User: How does a nanobody grip a helical surface where greasy side chains lie among charged ones, covering the former without stranding the latter? The target is a CD3324 family protein from Terrisporobacter glycolicus, possibly just one domain of it.

Target: MEGGYIYIPKKNKKSWGENTNTKNELKKRNEEILIKYSGGISVKDLANEYYLTQSSIRRIIRSLKK

Starting nanobody: QVQLVESGGGSVQAGGSLRLSCAASGYTSSISAMGWFRQAPGKEREGVAALSTDDGRTYYADSVKGRFTVSLDNAKNTVYLQMNSLKPEDTALYYCAALRFHYDGDRFYGYDYYWGQGTQVTVSA

Backbone model:
């Protein structure tokens, strides 16, 4: 598995009631990723910035209508 | 739905400058970002610069950072690309693009681009 895959730790300790905000935050994150990608930011740089694997970045871009 | 009309392309010597314009019309209030892509012969279309319409933040490809500036005139619904210190490798067909996100309820379903017809930029050595 890729070493930059940080966001899985939602199963770690999380006792805050941020459930609705978490869903909205992920939606906004993916929009930002796509806008940055459209501006020419590389998959590698996006993976580094968002602490995701390059595969995860490509999946986000691919799952959005390309 | 959204129409994009580019202008400002042309031929220039290396080191020169050009300013591209892209006028948007139609349902522009639904557009989440505007920007510029380019495609050189035999290459894939690539992002060059984008501007988020929500917060005005701009993003650039590494190859153009510091040389190109994207901006938006909200009153005219026009996005610009100021291209300075042009190099032969900047030669390409430049497309204005508008990005719209699609939602199914709260679920982010996907996205679409609206494209202009493109304007040619040619940079000679």
């Amino acid at each position: 598995m890729e070493g930059g895959y940080i966001y899985i730790p939602k199963k770690n300790k999380k006792s805050w009631g941020e459930n609705t905000n978490t869903k909205n935050e992920l939606k906004k994150r993916n929009e930002e990723i796509l806008i940055k990608y459209s501006g020419g930011i590389s998959v590698k740089d996006l993976a580094n910035e968002y602490y995701l694997t390059q595969s995860s970045i490509r999946r986000i871009i691919r799952s959005l209508k390309k | 739905q959204v129409q994009l009309v580019e202008s400002g392309g042309g031929s220039v010597q290396a080191g020169g400058s050009l300013r591209l314009s892209c006028a948007a019309s139609g349902y522009t209030s639904s557009i989440s970002a505007m920007g510029w892509f380019r495609q050189a012969p035999g290459k894939e279309r690539e992002g060059v610069a984008a501007l988020s319409t929500d917060d005005g933040r701009t993003y650039y490809a590494d190859s153009v950072k510091g040389r190109f500036t994207v901006s938006l005139d909200n009153a005219k619904n026009t996005v610009y690309l100021q291209m300075n210190s042009l190099k032969p490798e900047d030669t390409a067909l430049y497309y204005c693009a508008a990005l719209r996100f699609h939602y199914d309820g709260d679920r982010f379903y996907g996205y679409d681009y609206y494209w202009g017809q493109g304007t040619q930029v040619t940079v000679s050595a």

Model: It needs close nonpolar packing alongside suitable polar partners. Here the site includes the target's Leu34, Ile35 and Leu64, with Lys27, Glu31, Ser38 and Lys65 around them. All structures and outcomes that follow are computed, and none is confirmed by experiment. Numbering runs sequentially along each chain, with no antibody scheme.

User: The first candidate is A50K+Y103M. The binder's Ala50, in CDR2, grazes the target's Ile35, Ser38 and Gly39, while Tyr103, in CDR3, lies against Lys27 and hydrogen-bonds to Glu31. What happens?

Model: It is predicted to bind much worse, and no reliable pose emerges. Lysine may force a long, charged chain into a tight space, and methionine cannot replace the tyrosine hydroxyl, but either edit could be responsible.

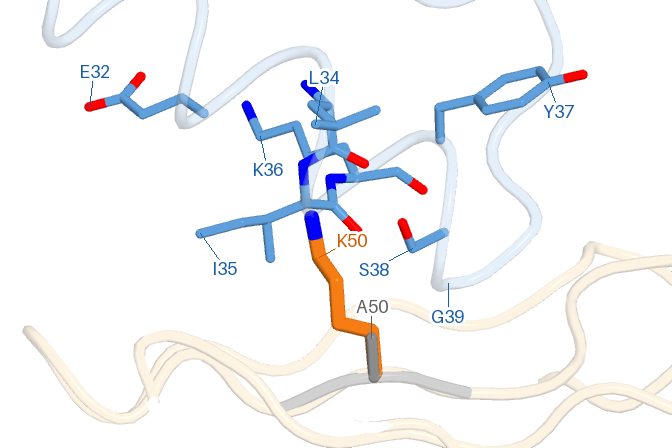
A50K laid onto the earlier pose near target Ile35, Ser38 and Gly39, with the old side chain gray, the new one orange and target residues blue. The close-ups each come from a single predicted structure, whose polar contacts are dashed; only those that persist from model to model count as bonds in the text.

User: What about A33I alone? Ala33, in the binder's CDR1, rests on the target's Ile35.

Model: Computed binding goes down. The placement becomes uncertain, so there are no new contacts to read. Alanine may already fill the available space, leaving no room for a branched side chain.

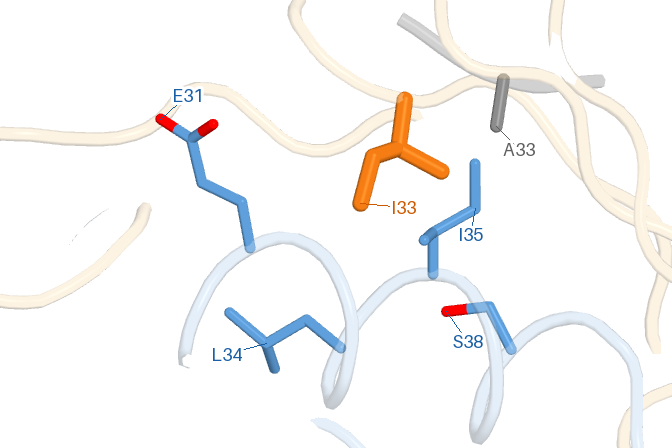
A33I beside target Glu31, Leu34, Ile35 and Ser38.

User: And S52W? The binder's Ser52, in CDR2, only brushes the target's Ile35.

Model: Predicted binding stays about the same. Tryptophan hydrogen-bonds to the target's Glu31 and packs against Glu31, Glu32 and Ile35. The pose moves, and binder Asp54 gains a salt bridge to Lys28, while binder Ala33 loses Ile35 and Ala61 loses Gly39 and Gly40. Gains and losses seem to cancel, so the starting design remains the current lead.

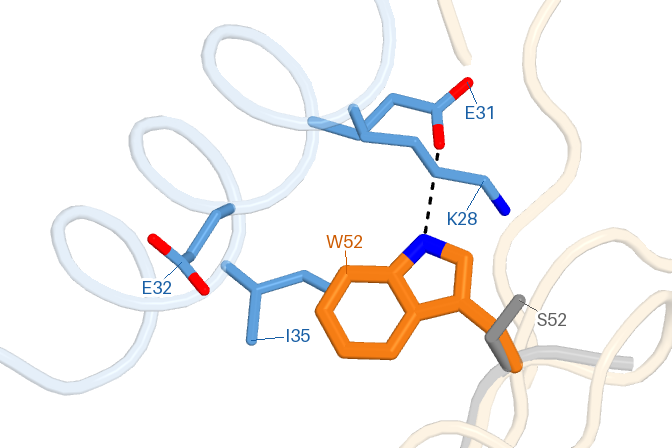
S52W with target Lys28, Glu31, Glu32 and Ile35, the old binder laid onto the new pose.

User: In CDR3, the binder's Leu99 sits against the target's Leu34 and Ile35. How does L99Y fare?

Model: The edit is predicted to impair binding, and the model finds no dependable pose. A rigid aromatic ring may fit this nonpolar patch less readily than leucine does.

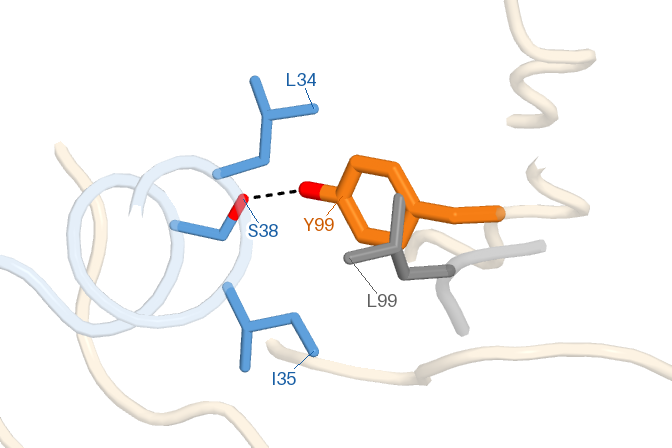
L99Y near target Leu34, Ile35 and Ser38.

User: F101Y adds just a hydroxyl. The binder's Phe101, also in CDR3, covers the target's Glu31, Leu34 and Ile35.

Model: The modelled interface deteriorates, with no trustworthy pose to inspect. The ring probably lies in a snug, largely nonpolar spot, where a hydroxyl would need extra room and give up water without finding a partner.

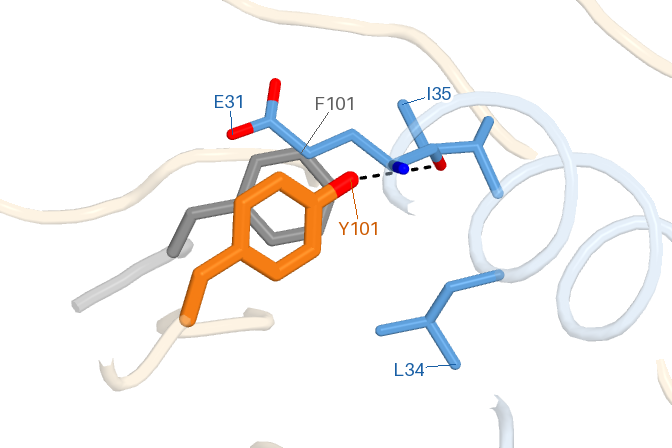
F101Y against target Glu31, Leu34 and Ile35.

User: What does Y111W do? The binder's Tyr111, further along CDR3, contacts the target's Leu34, Leu64 and Lys65.

Model: Computed binding hardly moves. Tryptophan keeps both leucines and trades Lys65 for Ile61. This position apparently accommodates a larger ring without profiting from it, and the edit is not kept.

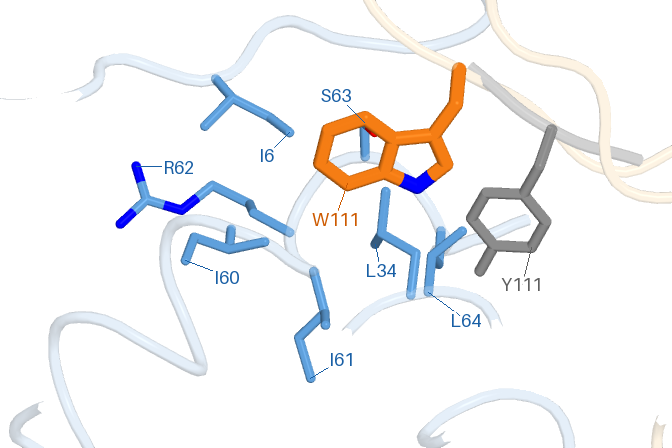
Y111W among target Leu34, Ile61 and Leu64.

User: Back at the binder's Leu99, which touches the target's Leu34 and Ile35, what about L99F?

Model: This candidate is predicted to bind worse and has no convincing pose. Phenylalanine lacks tyrosine's hydroxyl, so the two results together suggest that the ring's bulk or shape is the difficulty.

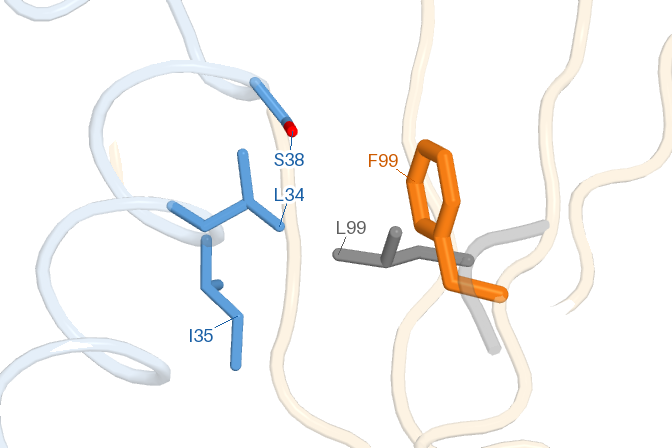
L99F laid onto the earlier pose beside target Leu34, Ile35 and Ser38.

User: The binder's Phe108, in CDR3, leans on the target's Leu64. How does F108Y compare?

Model: The modelled interface is about as good as before. Tyrosine only skims the target's Leu34 and Ser63, while binder Arg57 picks up a salt bridge with Glu32. That may offset the looser packing, and the starting design stays in front.

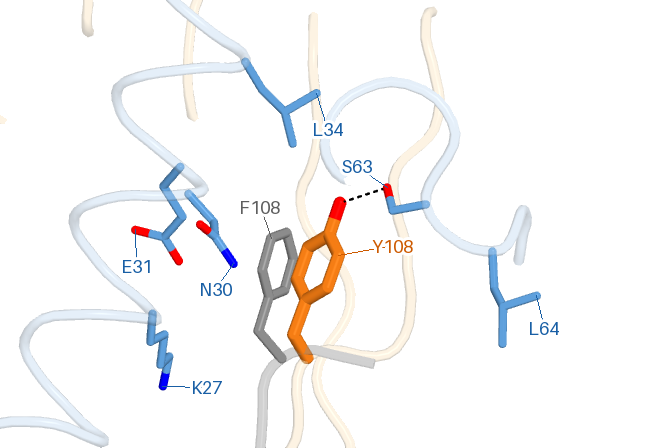
F108Y with target Leu34, Ser63 and Leu64.

User: Next is Y109W+Y111S, both in CDR3. The binder's Tyr109 has no stable target contact, whereas Tyr111 meets the target's Leu34, Leu64 and Lys65.

Model: Together they are predicted to impair binding, leaving the pose unresolved. Serine is too small to cover those leucines, which is a plausible cause, but the added tryptophan could also contribute.

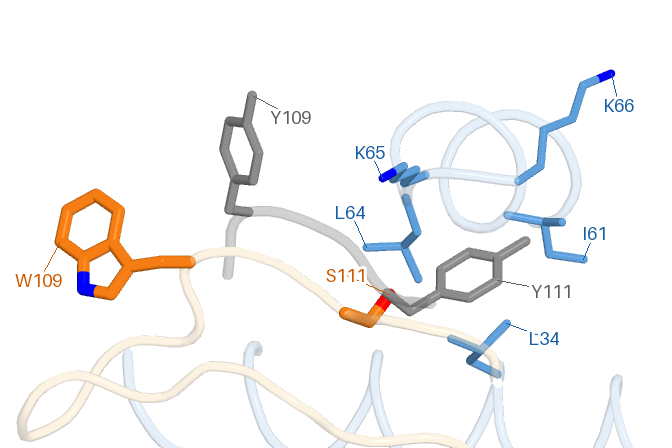
Y109W+Y111S laid onto the earlier pose near target Leu34, Leu64, Lys65 and Lys66.

User: And F101R+Y113S? The binder's Phe101 lies over the target's Glu31, Leu34 and Ile35, and Tyr113, in CDR3, both packs against and hydrogen-bonds to Ser38.

Model: Computed binding falls sharply, and no credible pose remains. Arginine might in principle pair with Glu31, but it also brings charge to a greasy patch, while serine lacks tyrosine's reach. Their shares of the loss cannot be separated.

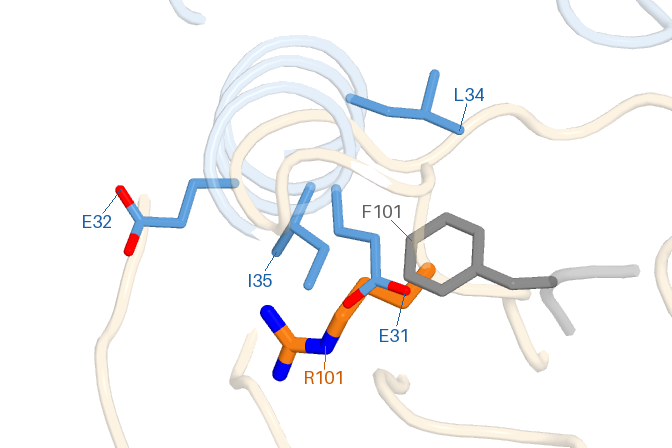
F101R laid onto the earlier pose with target Glu31, Glu32, Leu34 and Ile35.

User: What about S52I, where the binder's serine makes only glancing contact with the target's Ile35?

Model: It is predicted to bind worse, without a settled pose. Size alone cannot explain that, since tryptophan is tolerated. Isoleucine's branching near the backbone may be awkward, or its inability to hydrogen-bond may matter.

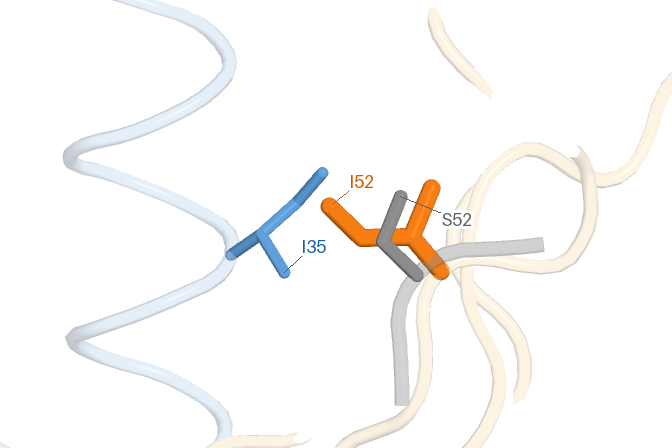
S52I next to target Ile35.

User: Y113I removes the binder ring that rests on and hydrogen-bonds to the target's Ser38. What follows?

Model: Predicted binding is essentially unchanged. The nanobody repositions, with Ile113 on the target's Leu64 and binder Tyr103 packing against Glu31, while binder Leu99 leaves Ile35 and Phe108 leaves Leu64. This looks like an alternative fit of similar quality, and it is not adopted.

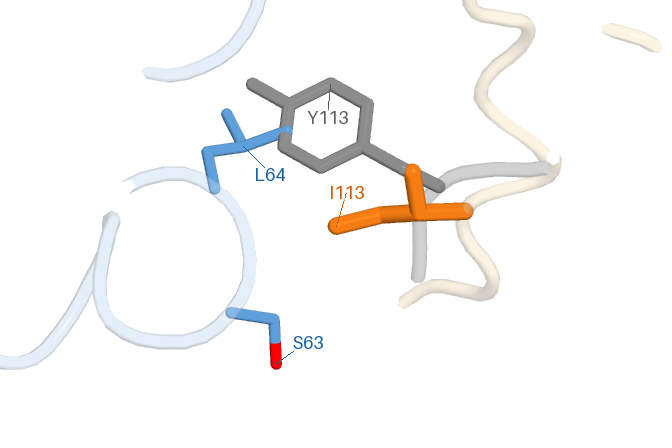
Y113I near target Ser63 and Leu64, the old binder laid onto the new pose.

User: How about H102E? The binder's His102, in CDR3, makes no lasting contact with the target.

Model: The modelled interface improves, making this the current lead. Glutamate has no lasting contact either, so contacts do not explain the gain. Its negative charge may suit the lysine-rich surface from a distance, or it may influence the loop's shape.

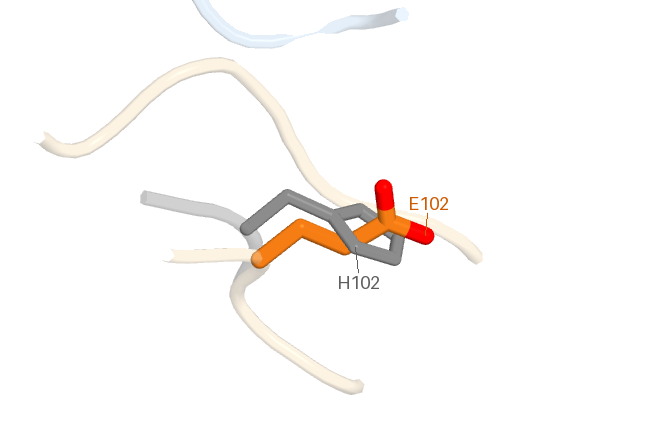
H102E, with no target residue close enough to be drawn.

User: On that background comes Y109T. The binder's Tyr109 now just grazes the target's Lys66.

Model: This candidate is predicted to bind much better and becomes the current lead. Threonine itself only brushes the target's Leu64 and Lys66, but binder Glu102 now packs against Lys66, and Phe108 gains Glu31 and Leu34. Removing a bulky ring probably lets the neighbouring CDR3 residues settle closer.

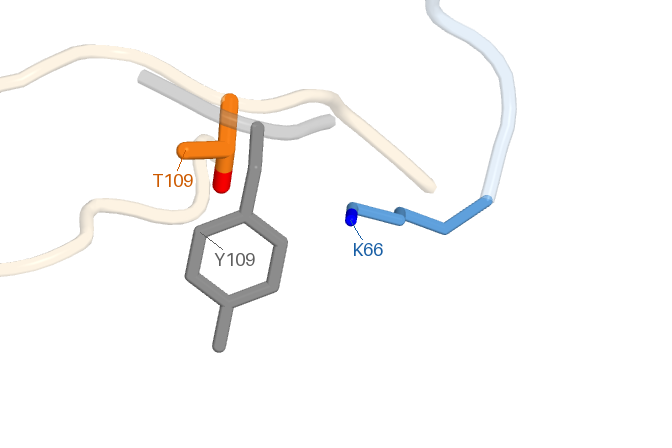
Y109T beside target Lys66, the old binder laid onto the new pose.

User: Then E102H+Y113I. The binder's Glu102 lies against the target's Lys66, and Tyr113 contacts Ser38 and Lys65, hydrogen-bonding to the serine.

Model: Computed binding goes down steeply. Histidine holds no steady contact, and isoleucine moves to the target's Leu64. Despite gains elsewhere, including a salt bridge from binder Asp54 to Lys28, binder Leu99 loses Ile35, Phe108 loses Leu64, and Tyr111 loses its backbone hydrogen bond to Leu64. Undoing H102E probably costs something, but Y113I, though neutral earlier, may also matter in this setting.

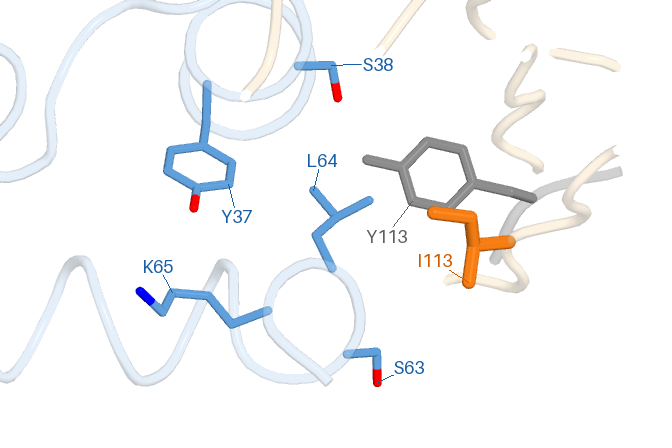
Y113I with target Ser38, Leu64 and Lys65.

User: In the current lead, the binder's Leu99 rests on the target's Ile35. What does L99I do?

Model: It makes little difference to predicted binding and is not retained. Isoleucine gives up the packing on Ile35 and only skims Ser38. Set against the aromatic variants, this suggests that a compact aliphatic shape matters more than that particular contact.

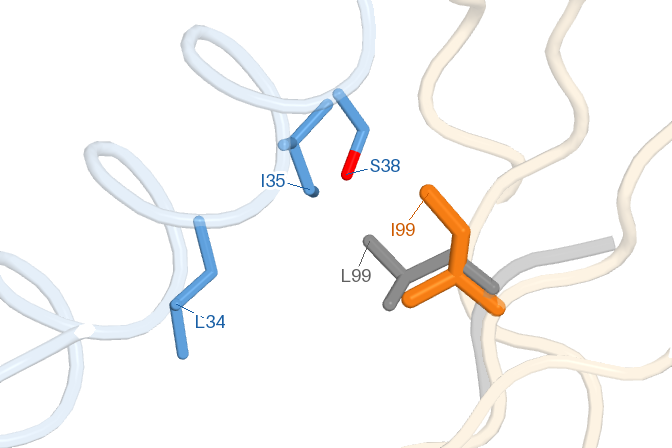
L99I near target Leu34, Ile35 and Ser38.

User: What about T28S+F101S? The binder's Thr28, in CDR1, has no regular target contact, and Phe101 spans the target's Glu31, Leu34 and Ile35.

Model: The modelled interface deteriorates greatly. Ser28 stays out of contact, and Ser101 hydrogen-bonds to the target's Glu31 but covers neither Leu34 nor Ile35. The pose shifts, bringing binder Ser32 to Glu31 while Tyr103 and Phe108 lose their bond and packing there, respectively, and Glu102 leaves Lys66. Losing the ring is the likelier cause, although T28S is not tested alone.

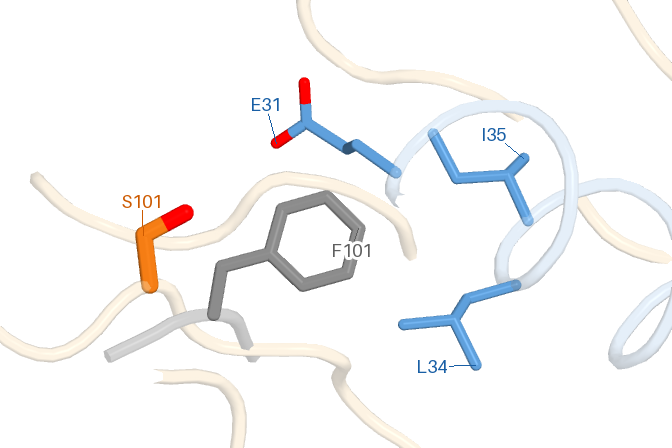
F101S facing target Glu31, Leu34 and Ile35.

User: And D55S? The binder's Asp55, in CDR2, does not consistently touch the target.

Model: The edit is predicted to impair binding. Serine makes no consistent contact either, so the contacts offer no explanation. Aspartate may support the loop's shape or supply a distant attraction to the positively charged target.

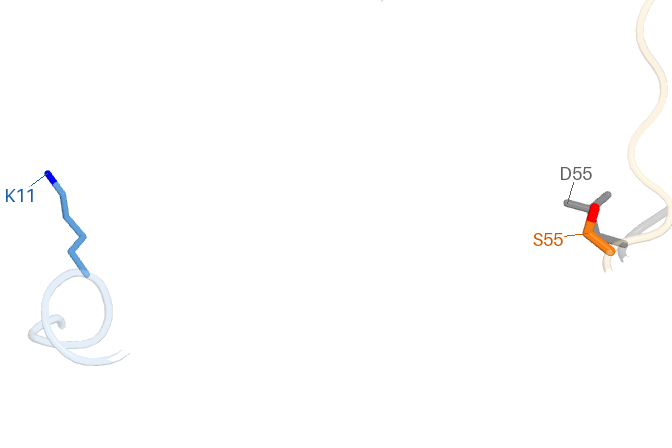
D55S with target Lys11.

User: Consider G105D+F108L, both in CDR3. The binder's Gly105 has no steady contact, while Phe108 now touches the target's Lys27, Glu31, Leu34 and Leu64.

Model: Computed binding goes up, and both edits are carried forward. Asp105 remains out of steady contact. Leu108 packs against the target's Asn30, Glu31 and Leu64, and binder Tyr103 adds packing on Glu31. Leucine may fit more neatly, or aspartate may help through charge or by restraining the loop, so neither edit can take the credit alone.

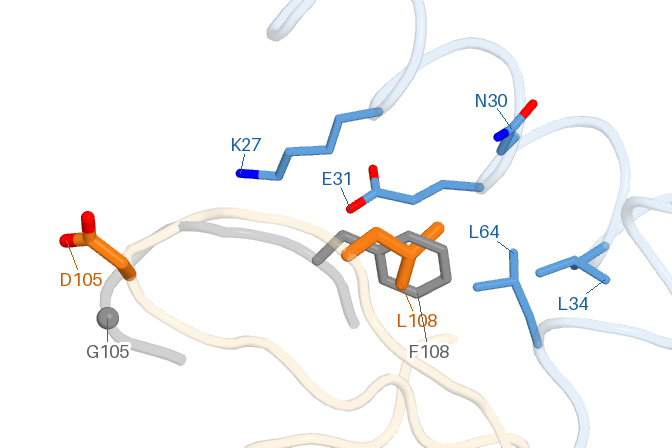
G105D+F108L near target Lys27, Asn30, Glu31, Leu34 and Leu64.

User: Which design comes out best overall?

Model: The one carrying H102E+G105D+F108L+Y109T, all in CDR3. It is predicted to bind much better than the starting nanobody, with a confidently modelled interface.

Final nanobody: QVQLVESGGGSVQAGGSLRLSCAASGYTSSISAMGWFRQAPGKEREGVAALSTDDGRTYYADSVKGRFTVSLDNAKNTVYLQMNSLKPEDTALYYCAALRFEYDDDRLTGYDYYWGQGTQVTVSA

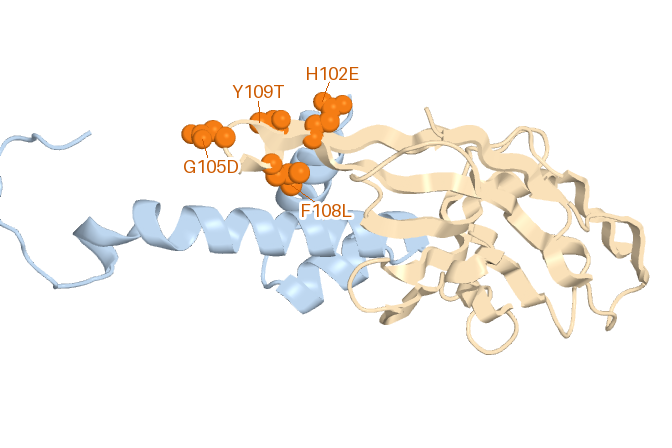
The whole final complex, with the target pale blue, the binder pale orange and the side chains that differ from the start as orange spheres.

User: So what does this target want from a binder?

Model: The predictions favor close nonpolar cover for the target's Leu34, Ile35 and Leu64. On the binder, that means a small residue at 33, leucine or isoleucine at 99, phenylalanine at 101, a hydrophobic side chain such as leucine at 108, and a large aromatic at 111.

Around that core, binder Tyr103 hydrogen-bonds to the target's Glu31, Tyr113 to Ser38, and Asp112 forms a salt bridge with Lys65. Binder Tyr59 packs against Ile35, Lys36 and Ile41, and the framework adds Phe37 on Ser38 and a backbone hydrogen bond from Ala61 to Gly39, though those positions are never edited. At the margins, the predictions favor glutamate at 102, aspartate at 55 and the compact threonine at 109, with aspartate at 105 supported only alongside Leu108.

They argue against isoleucine at 33 or 52, aromatic rings at 99, and even an added hydroxyl at 101. Less certainly, because the evidence comes from paired edits, they also discourage lysine at 50 and replacing the rings at 101 or 111 with polar or charged side chains.